# A nanobody against CueR, substitution by substitution

The starting design is a 119-residue nanobody that rests all three of its binding loops, the CDRs, on a mostly helical face of CueR, an HTH-type transcriptional regulator from an unclassified Limnohabitans. All structures and binding effects here are computed, not measured, and may be mistaken.

Target sequence: MRISELSAKTQVSVHRLRRYEAAGLIVSQRLPNGYRDYDEKTVRLVVFIAMSREMGFSLPFIAEYVPKFQSGQLTPQDMIEAIQQRVADIDQVIAEHQALRKKLIDHIGWFKNKQRKSK

Starting nanobody: QVQLVESGGGVVQPGRSLRLSCAASGFTFSLAMMGWYRQAPGKQRELVARIFPSSGDTRYADSVKGRFTISRDNSKNTMYLQMNSLKPEDTAVYYCARIPSSENGENYWGQGTQVTVSS

Here is the predicted structure of the unmutated complex.
């Protein structure tokens, strides 16, 4: 199928599909007429990549799971572990922002004390 | 605070072996996809091997397949790289890394350990 049909079947924009191909996650076959052709197996792969992107996974990280997905060897346990890592990464970002928030609040106090002393 | 500390580098003759270790702290190691990267003088940092958190599934750069073995011990928060049949082209600084799950995640890198293969 052409890239426009792939886009319609998967509800993924042509722009995003080109990003997936540039990253090596999907492949096309060049036809004798010069057009790119995508097989039906690519529909399921694109849906997998797009759903993973919605959960916030990076394309390089998703790429490590694509071979298991295509071979039918991707288990629910594999996905649970990937999602647990996403959650742990998010928790670390939350903790870092909480620490920054505290640091900023402390700085407000420091500048308020400086104002009082300059009176 | 994430810390990654590499050890086991050195100067060896071609055909010899080295074993690198990476001690990790400050994150849930058992949930993290981990990897070894290397950077030769004047070249970009490249992935050598990566290992899944629990399944232990591995992937290797073509240049090291059959010679290098990545492993992990989640009970010790430690990752290893067994490097056999070393060649002069393996000369590089080797880095331990936590591979982030998202594009906004930081790659956390160790300080690196030098591996030099020369006669």
């Amino acid at each position: 199928m052409r890239i426009s049909e792939l886009s319609a079947k998967t509800q993924v924009s042509v722009h995003r599909l080109r990003r997936y191909e540039a990253a090596g996650l999907i492949v096309s076959q060049r036809l004798p007429n010069g057009y790119r052709d995508y097989d039906e197996k690519t529909v399921r792969l694109v849906v997998f990549i797009a759903m993973s992107r919605e959960m916030g996974f990076s394309l390089p990280f998703i790429a490590e799971y694509v071979p298991k997905f295509q071979s039918g060897q991707l288990t629910p346990q594999d996905m649970i572990e990937a999602i647990q890592q996403r959650v742990a990464d998010i928790d670390q970002v939350i903790a870092e922002h909480q620490a920054l928030r505290k640091k900023l609040i402390d700085h407000i106090g420091w500048f308020k004390n400086k104002q009082r002393k300059s009176k | 605070q994430v810390q990654l500390v590499e050890s086991g580098g050195g100067v060896v003759q071609p055909g010899r072996s080295l074993r690198l270790s990476c001690a990790a702290s400050g994150f849930t190691f058992s949930l993290a996809m981990m990897g070894w990267y290397r950077q030769a003088p004047g070249k970009q940092r490249e992935l050598v091997a990566r290992i899944f958190p629990s399944s232990g599934d591995t992937r290797y750069a073509d240049s090291v397949k059959g010679r290098f073995t990545i492993s992990r011990d989640n009970s010790k928060n430690t990752m290893y790289l067994q490097m056999n049949s070393l060649k002069p082209e393996d000369t590089a600084v080797y880095y331990c890394a936590r591979i982030p799950s998202s594009e906004n995640g930081e790659n956390y890198w160790g300080q690196g350990t030098q591996v030099t293969v020369s006669s």

Residues are numbered sequentially along each chain, not by an antibody scheme. In CDR1, Met33 lies against the target's Phe61, Glu64 and Tyr65. In CDR2, Arg50 and Arg59 form salt bridges with target Glu64, and Asp57 with target Lys68. In CDR3, Ser101 nestles against the target's Phe57, Phe61 and Arg86, while Arg98 pairs with target Asp89 and Glu103 with target Arg53.

## The charged contacts and the Gln85 patch

Say we change the binder's Glu103 to Trp. Is the prediction a gain, a loss or no real change in binding?

A large loss. This CDR3 glutamate forms a salt bridge with target Arg53 and touches Ser58, whereas the mutant cannot be placed reliably on the target. Trading a complementary charge for a bulky neutral ring is the likely cause.

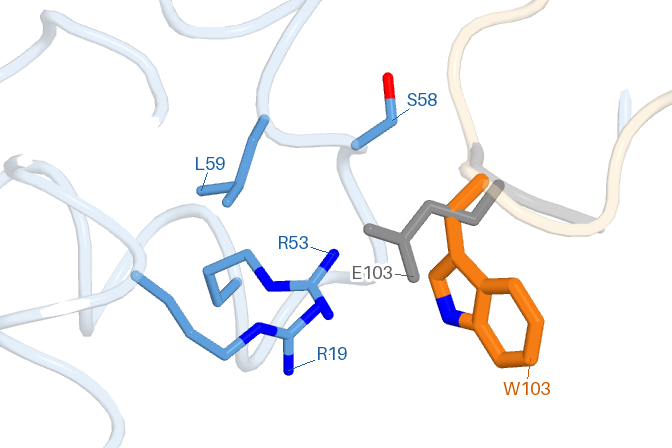
Glu103 to Trp near target Arg53 and Ser58, with the old side chain gray, the new one orange and target residues blue. Only one of the repeated predictions is pictured each time, with dashes for its possible hydrogen bonds; the text goes by what most predictions agree on, which may be fewer bonds.

Would ordering Arg50 to Lys with Ser54 to Tyr give me a better binder than I have now?

No, a far worse one is predicted. In the starting CDR2, Arg50 pairs with target Glu64 and Ser54 hydrogen-bonds to target Glu81. The mutant has no dependable binding pose, even though lysine keeps the positive charge. Either substitution could be responsible.

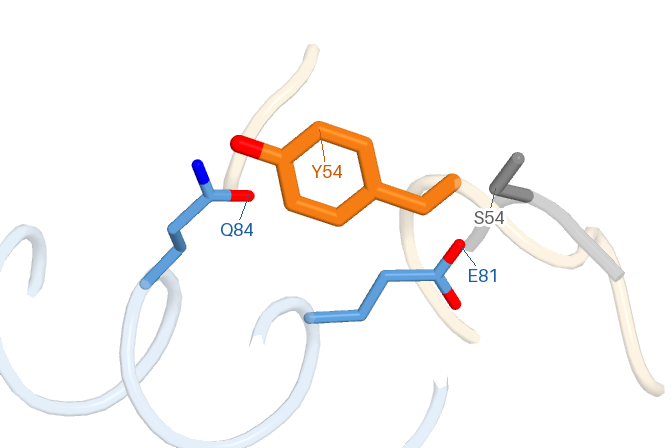
Ser54 to Tyr beside target Glu81 and Gln84.

Does Ala32 to Val favor or disfavor binding?

It favors predicted binding, and this mutant becomes the best design so far. In CDR1, alanine only grazes target Gln85, while valine sits against it, probably filling spare room. Elsewhere, binder Ser55 gains a backbone hydrogen bond to target Glu81, and binder Ser101 also meets Gln85.

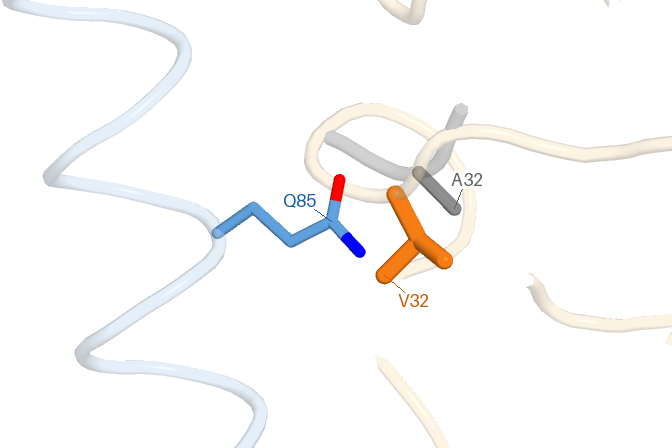
Ala32 to Val beside target Gln85.

Suppose we then take Val32 to Asn. Gain, loss or no real change?

A predicted loss, so valine stays. Asparagine still touches target Gln85 and even adds a hydrogen bond, but the binder's Ser54 and Ser55 lose contacts with target Glu81. The new bond may not repay the cost of pulling water away from a polar amide.

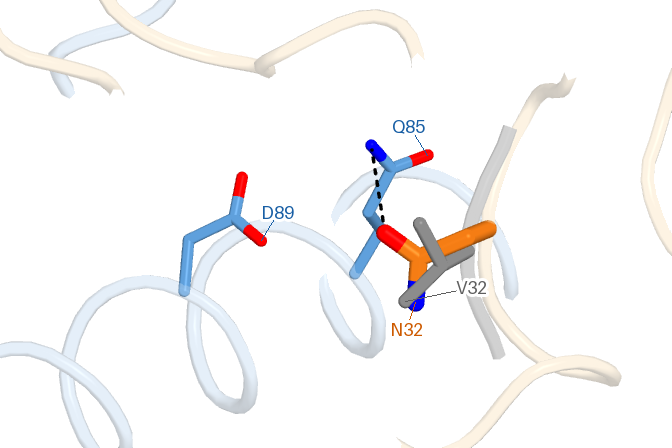
Val32 to Asn with target Gln85 and Asp89.

## The CDR3 tip and the residues facing Glu64

Would Gly26 to Glu with Ser101 to Asn make a better binder?

No, an equivalent one is expected, and neither substitution is kept. Position 26 in CDR1 hardly reaches target Gln92 either way. Asn101 preserves serine's packing and backbone bonds, exchanging a side-chain hydrogen bond to target Asp89 for one to the backbone of Ala82, which may be an even trade.

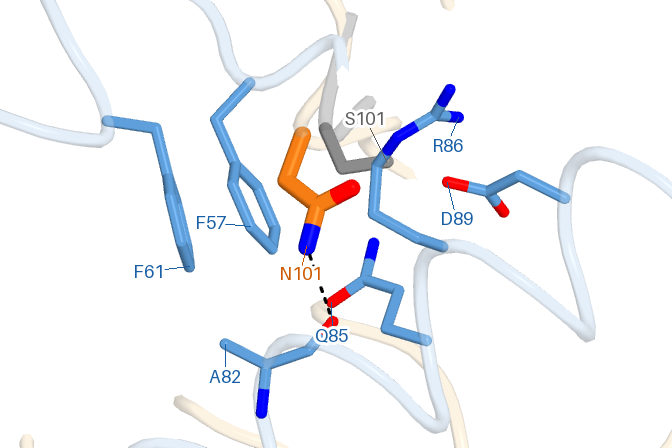
Ser101 to Asn among target Phe57, Phe61, Ala82, Gln85, Arg86 and Asp89.

Is binding favored or disfavored by Arg50 to Tyr together with Ser55 to Thr?

It is strongly disfavored in the prediction, which finds no convincing placement for the mutant. Tyrosine cannot reproduce Arg50's salt bridge to target Glu64, and threonine adds a branch where Ser55 makes a backbone hydrogen bond to target Glu81. The missing charge is a plausible cause, but the two effects cannot be separated here.

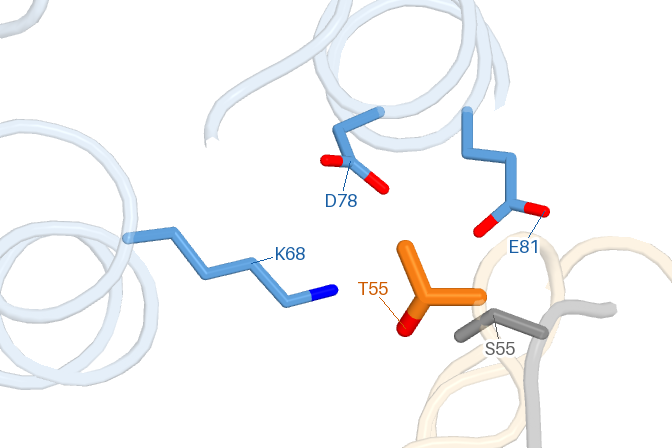
Ser55 to Thr, laid onto the earlier design's pose, near target Lys68, Asp78 and Glu81.

If we engineer Ser102 to Asp into CDR3, does binding rise, fall or hold?

It is predicted to hold, and serine stays. Serine skims target residues 56 to 58 and Arg86. Aspartate settles against Arg86 but also comes near the target's negatively charged Asp89, so contact and repulsion may cancel.

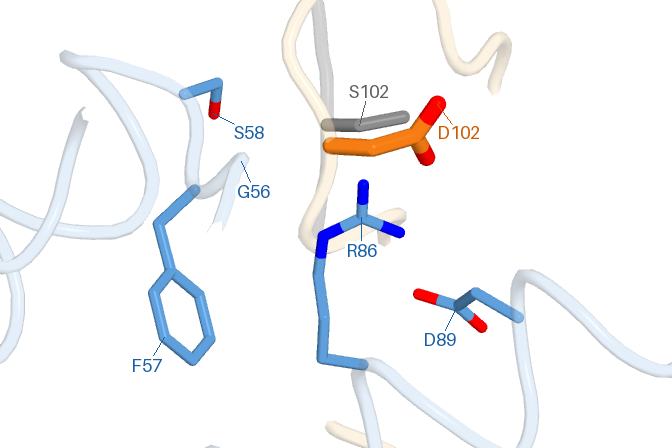
Ser102 to Asp near target Gly56, Phe57, Ser58, Arg86 and Asp89.

Would I get a better binder by ordering Met33 to Tyr?

No, predicted binding is far worse. Methionine touches the target's Phe61, Glu64 and Tyr65, and tyrosine retains only Phe61 of these, although the backbone bond to Gln85 survives. Binder Arg50 also loses its packing against Glu64. A rigid ring seems unable to follow this surface as a flexible chain does.

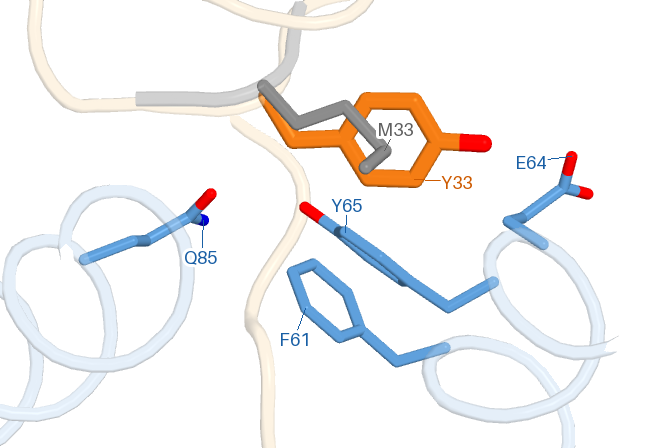
Met33 to Tyr with target Phe61, Glu64, Tyr65 and Gln85.

Do Arg50 to Asp and Glu103 to Gln together help or hinder binding?

They greatly hinder predicted binding, leaving no trustworthy pose. Both original residues form salt bridges: aspartate would now face target Glu64 with a like charge, and glutamine offers no charge to target Arg53. Both changes probably hurt, in unknown shares.

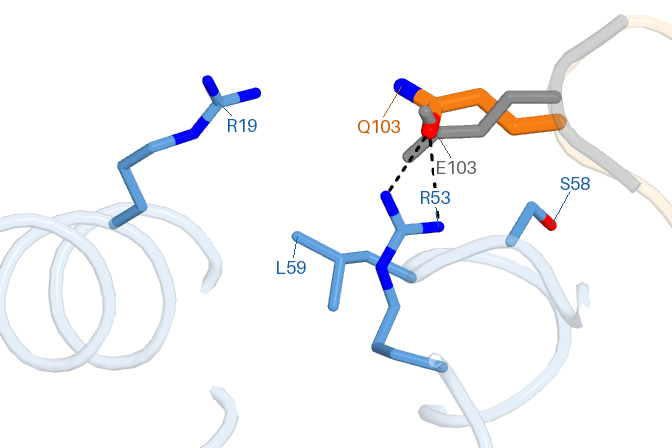
Glu103 to Gln near target Arg19, Arg53, Ser58 and Leu59.

## The flanks of CDR3

Say we change Pro100 to Asn. Gain, loss or no real change?

A predicted gain, so Asn100 joins Val32 in the best design so far. Neither proline nor asparagine makes much contact with the target. Next door, however, binder Ser102 gains a hydrogen bond to target Arg86, and binder Glu103 gains packing against target Arg53 and a backbone bond to Gly56. Removing proline's constraint may let the loop settle more closely.

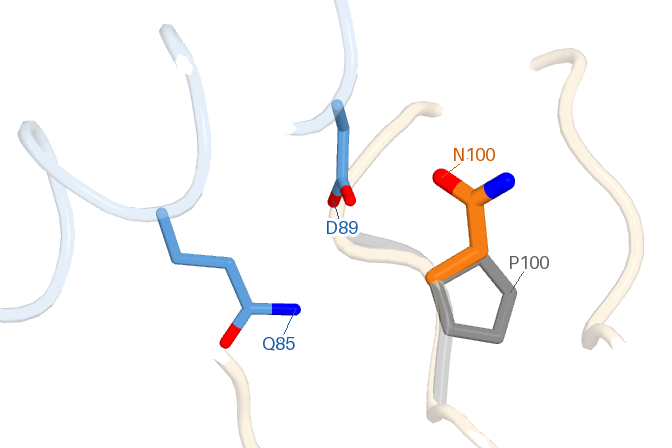
Pro100 to Asn near target Gln85 and Asp89.

Would ordering Gly26 to Tyr with Tyr108 to Ser improve on what I have now?

No, a worse binder is predicted. Position 26 remains at the fringe of target Gln92. Tyr108 in CDR3 leans on Gln92 and hydrogen-bonds to target Glu96, while the shorter serine holds no lasting contact. That loss is the likelier explanation, though it is not tested alone.

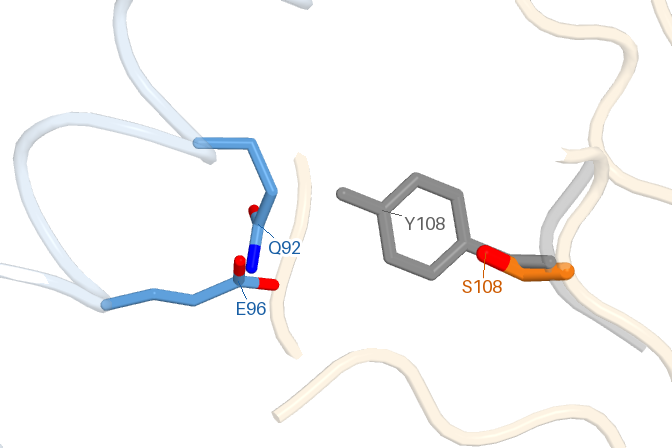
Tyr108 to Ser with target Gln92 and Glu96.

Does Ile99 to Arg favor or disfavor binding?

Neither, by prediction, so isoleucine stays. Arginine keeps the backbone bond to target Gln85 and adds packing and a salt bridge with Glu64, while binder Ser54 loses its hydrogen bond to target Glu81. Glu64 already has two arginine partners, so a third may add little.

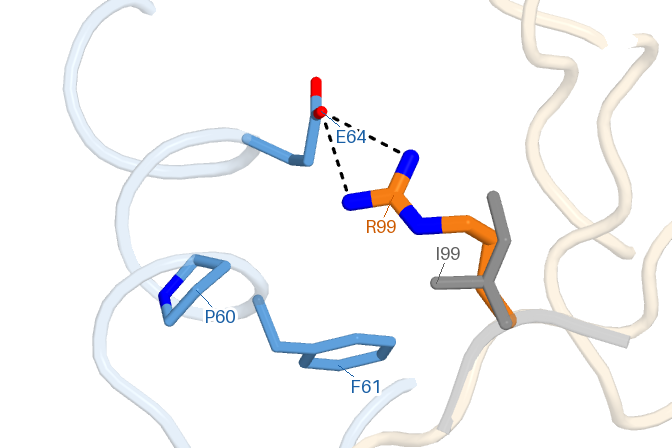
Ile99 to Arg near target Pro60, Phe61 and Glu64.

## CDR2 and its neighboring loops

Suppose we combine Phe52 to Lys with Ser54 to Gln. Does binding gain, lose or stay level?

It gains in the prediction, and both substitutions are carried forward. Lys52 keeps phenylalanine's contacts with target Glu64 and Tyr65, adds a hydrogen bond to the Glu64 backbone and reaches Glu81. Gln54 replaces serine's side-chain bond to Glu81 with packing and a backbone bond, and binder Ser55 gains a bond there too. Lysine plausibly suits this acidic patch, but the credit belongs to the pair.

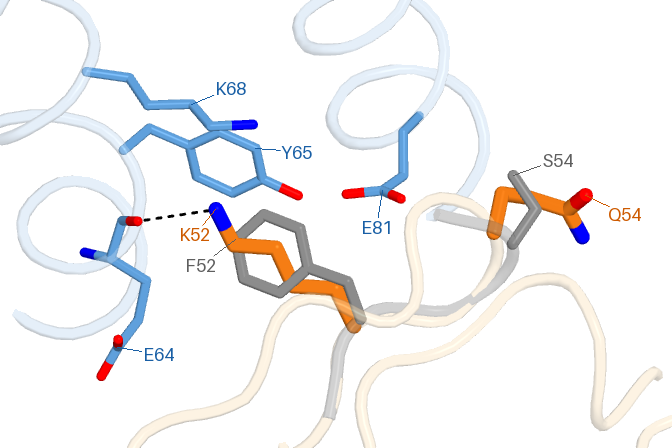
Phe52 to Lys and Ser54 to Gln with target Glu64, Tyr65, Lys68 and Glu81.

Would Gly26 to Phe with Lys52 to Asp give me a better binder?

No, a worse one is expected. Phe26 finds no stable contact where glycine had almost none. Asp52 gives up lysine's packing and hydrogen bond and puts a negative charge near target Glu81. Repulsion is a reasonable suspect, although the substitutions come together.

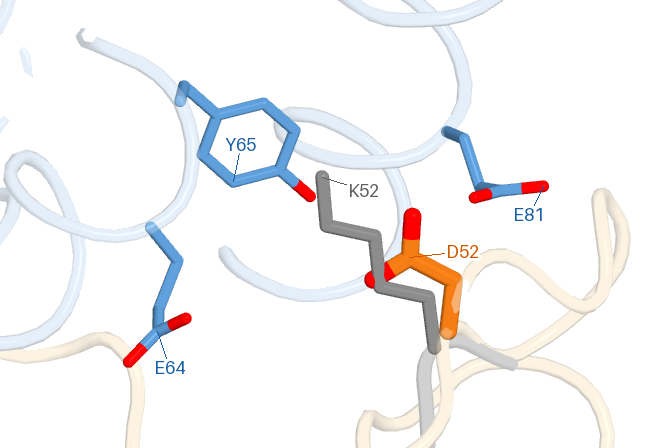
Lys52 to Asp with target Glu64, Tyr65 and Glu81.

Does Ser101 to His work for or against binding?

Against it, as modelled. Histidine keeps the backbone pairing with target Ser58 and adds hydrogen bonds to Ser58 and Gln85, but loses the contact with Arg86 and both bonds to Asp89. The binder's Met33, Arg50 and Lys52 each lose a contact with target Glu64, suggesting that the ring shifts the wider interface.

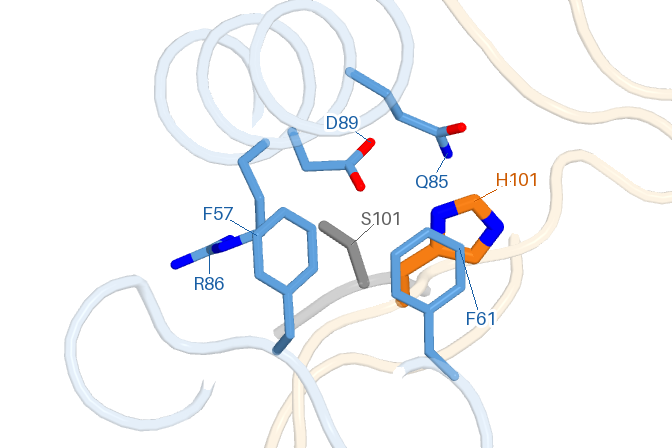
Ser101 to His among target Phe57, Phe61, Gln85, Arg86 and Asp89.

Say we introduce Arg50 to Tyr on its own. Gain, loss or no real change?

A predicted loss. Tyrosine still lies against target Glu64, but a hydrogen bond replaces the salt bridge. With the substitution isolated, the result suggests that a neutral partner cannot match arginine here.

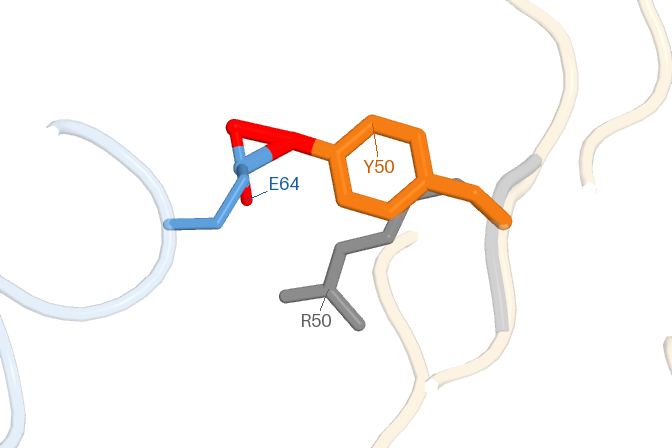
Arg50 to Tyr beside target Glu64.

Would ordering Leu31 to Tyr get me a better binder?

No, the prediction is an equivalent one, and leucine stays. Both side chains rest on target Gln84 and Ala88, so this CDR1 position appears to have room for a ring without profiting from it.

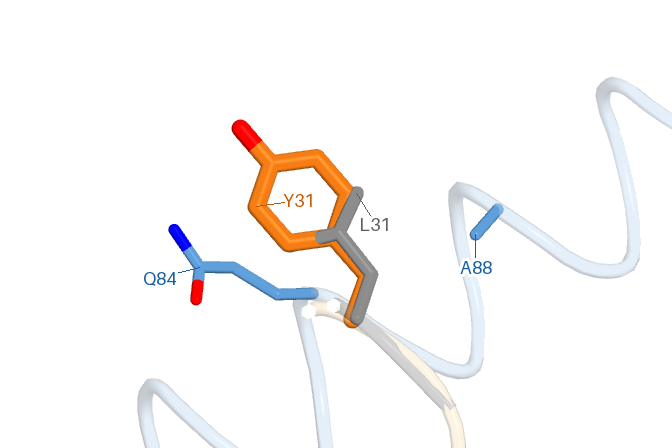
Leu31 to Tyr with target Gln84 and Ala88.

Does Ser101 to Tyr favor or disfavor binding?

It strongly disfavors predicted binding. Tyrosine holds on to target Ser58 and Phe61 but reaches toward Glu64, abandoning Phe57, Gln85, Arg86 and Asp89. As with histidine, three other binder residues lose contacts with Glu64. The ring is probably too large for serine's niche.

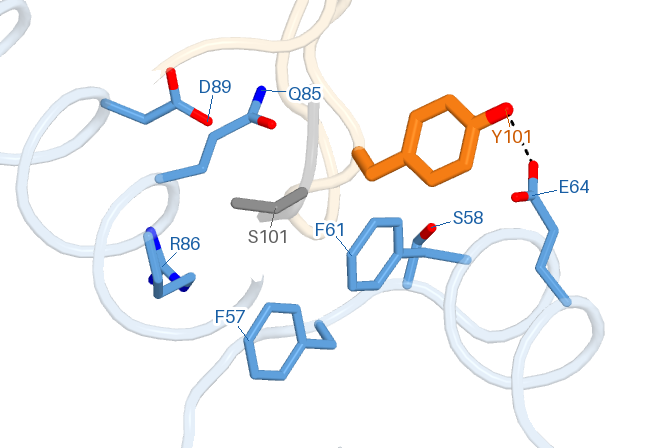
Ser101 to Tyr among target Phe57, Ser58, Phe61, Glu64, Gln85, Arg86 and Asp89.

## The interface as a whole

The best design overall carries Ala32 to Val, Phe52 to Lys, Ser54 to Gln and Pro100 to Asn. It is predicted to bind far better than the start, with a confidently modelled interface.

Its sequence: QVQLVESGGGVVQPGRSLRLSCAASGFTFSLVMMGWYRQAPGKQRELVARIKPQSGDTRYADSVKGRFTISRDNSKNTMYLQMNSLKPEDTAVYYCARINSSENGENYWGQGTQVTVSS

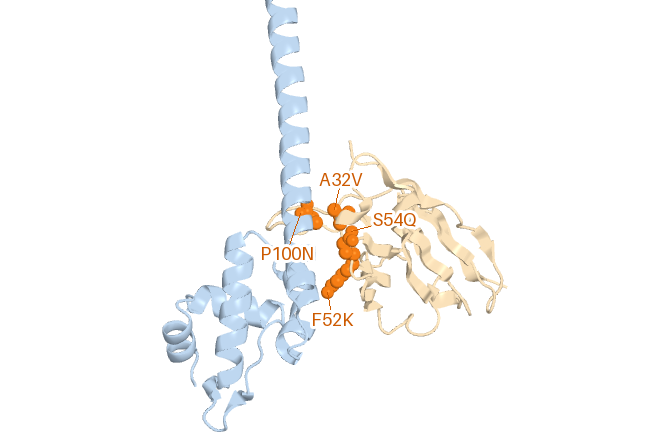
The whole final complex, with the target pale blue, the binder pale orange and side chains that differ from the start as orange spheres.

What does this target want from a binder?

The predictions favor matched charges: binder Arg50 facing target Glu64, and binder Glu103 facing target Arg53. The binder's Asp57, Arg59 and Arg98 supply further salt bridges, though they are never varied. Around target Glu64 and Glu81, the favored CDR2 pairs a positive Lys52 with a polar Gln54.

Elsewhere in the binder, they favor a compact nonpolar valine at 32, flexible methionine at 33, asparagine over proline at 100, a small polar residue at 101 and probably tyrosine at 108. Positions 31, 99 and 102 tolerate the alternatives tried.

The predictions argue against aromatic rings at 33, 101 and 103, against replacing Arg50, and probably against acidic residues at 50 or 52. An added hydrogen bond or salt bridge is not enough by itself: the favored substitutions add contacts while leaving the surrounding fit largely intact.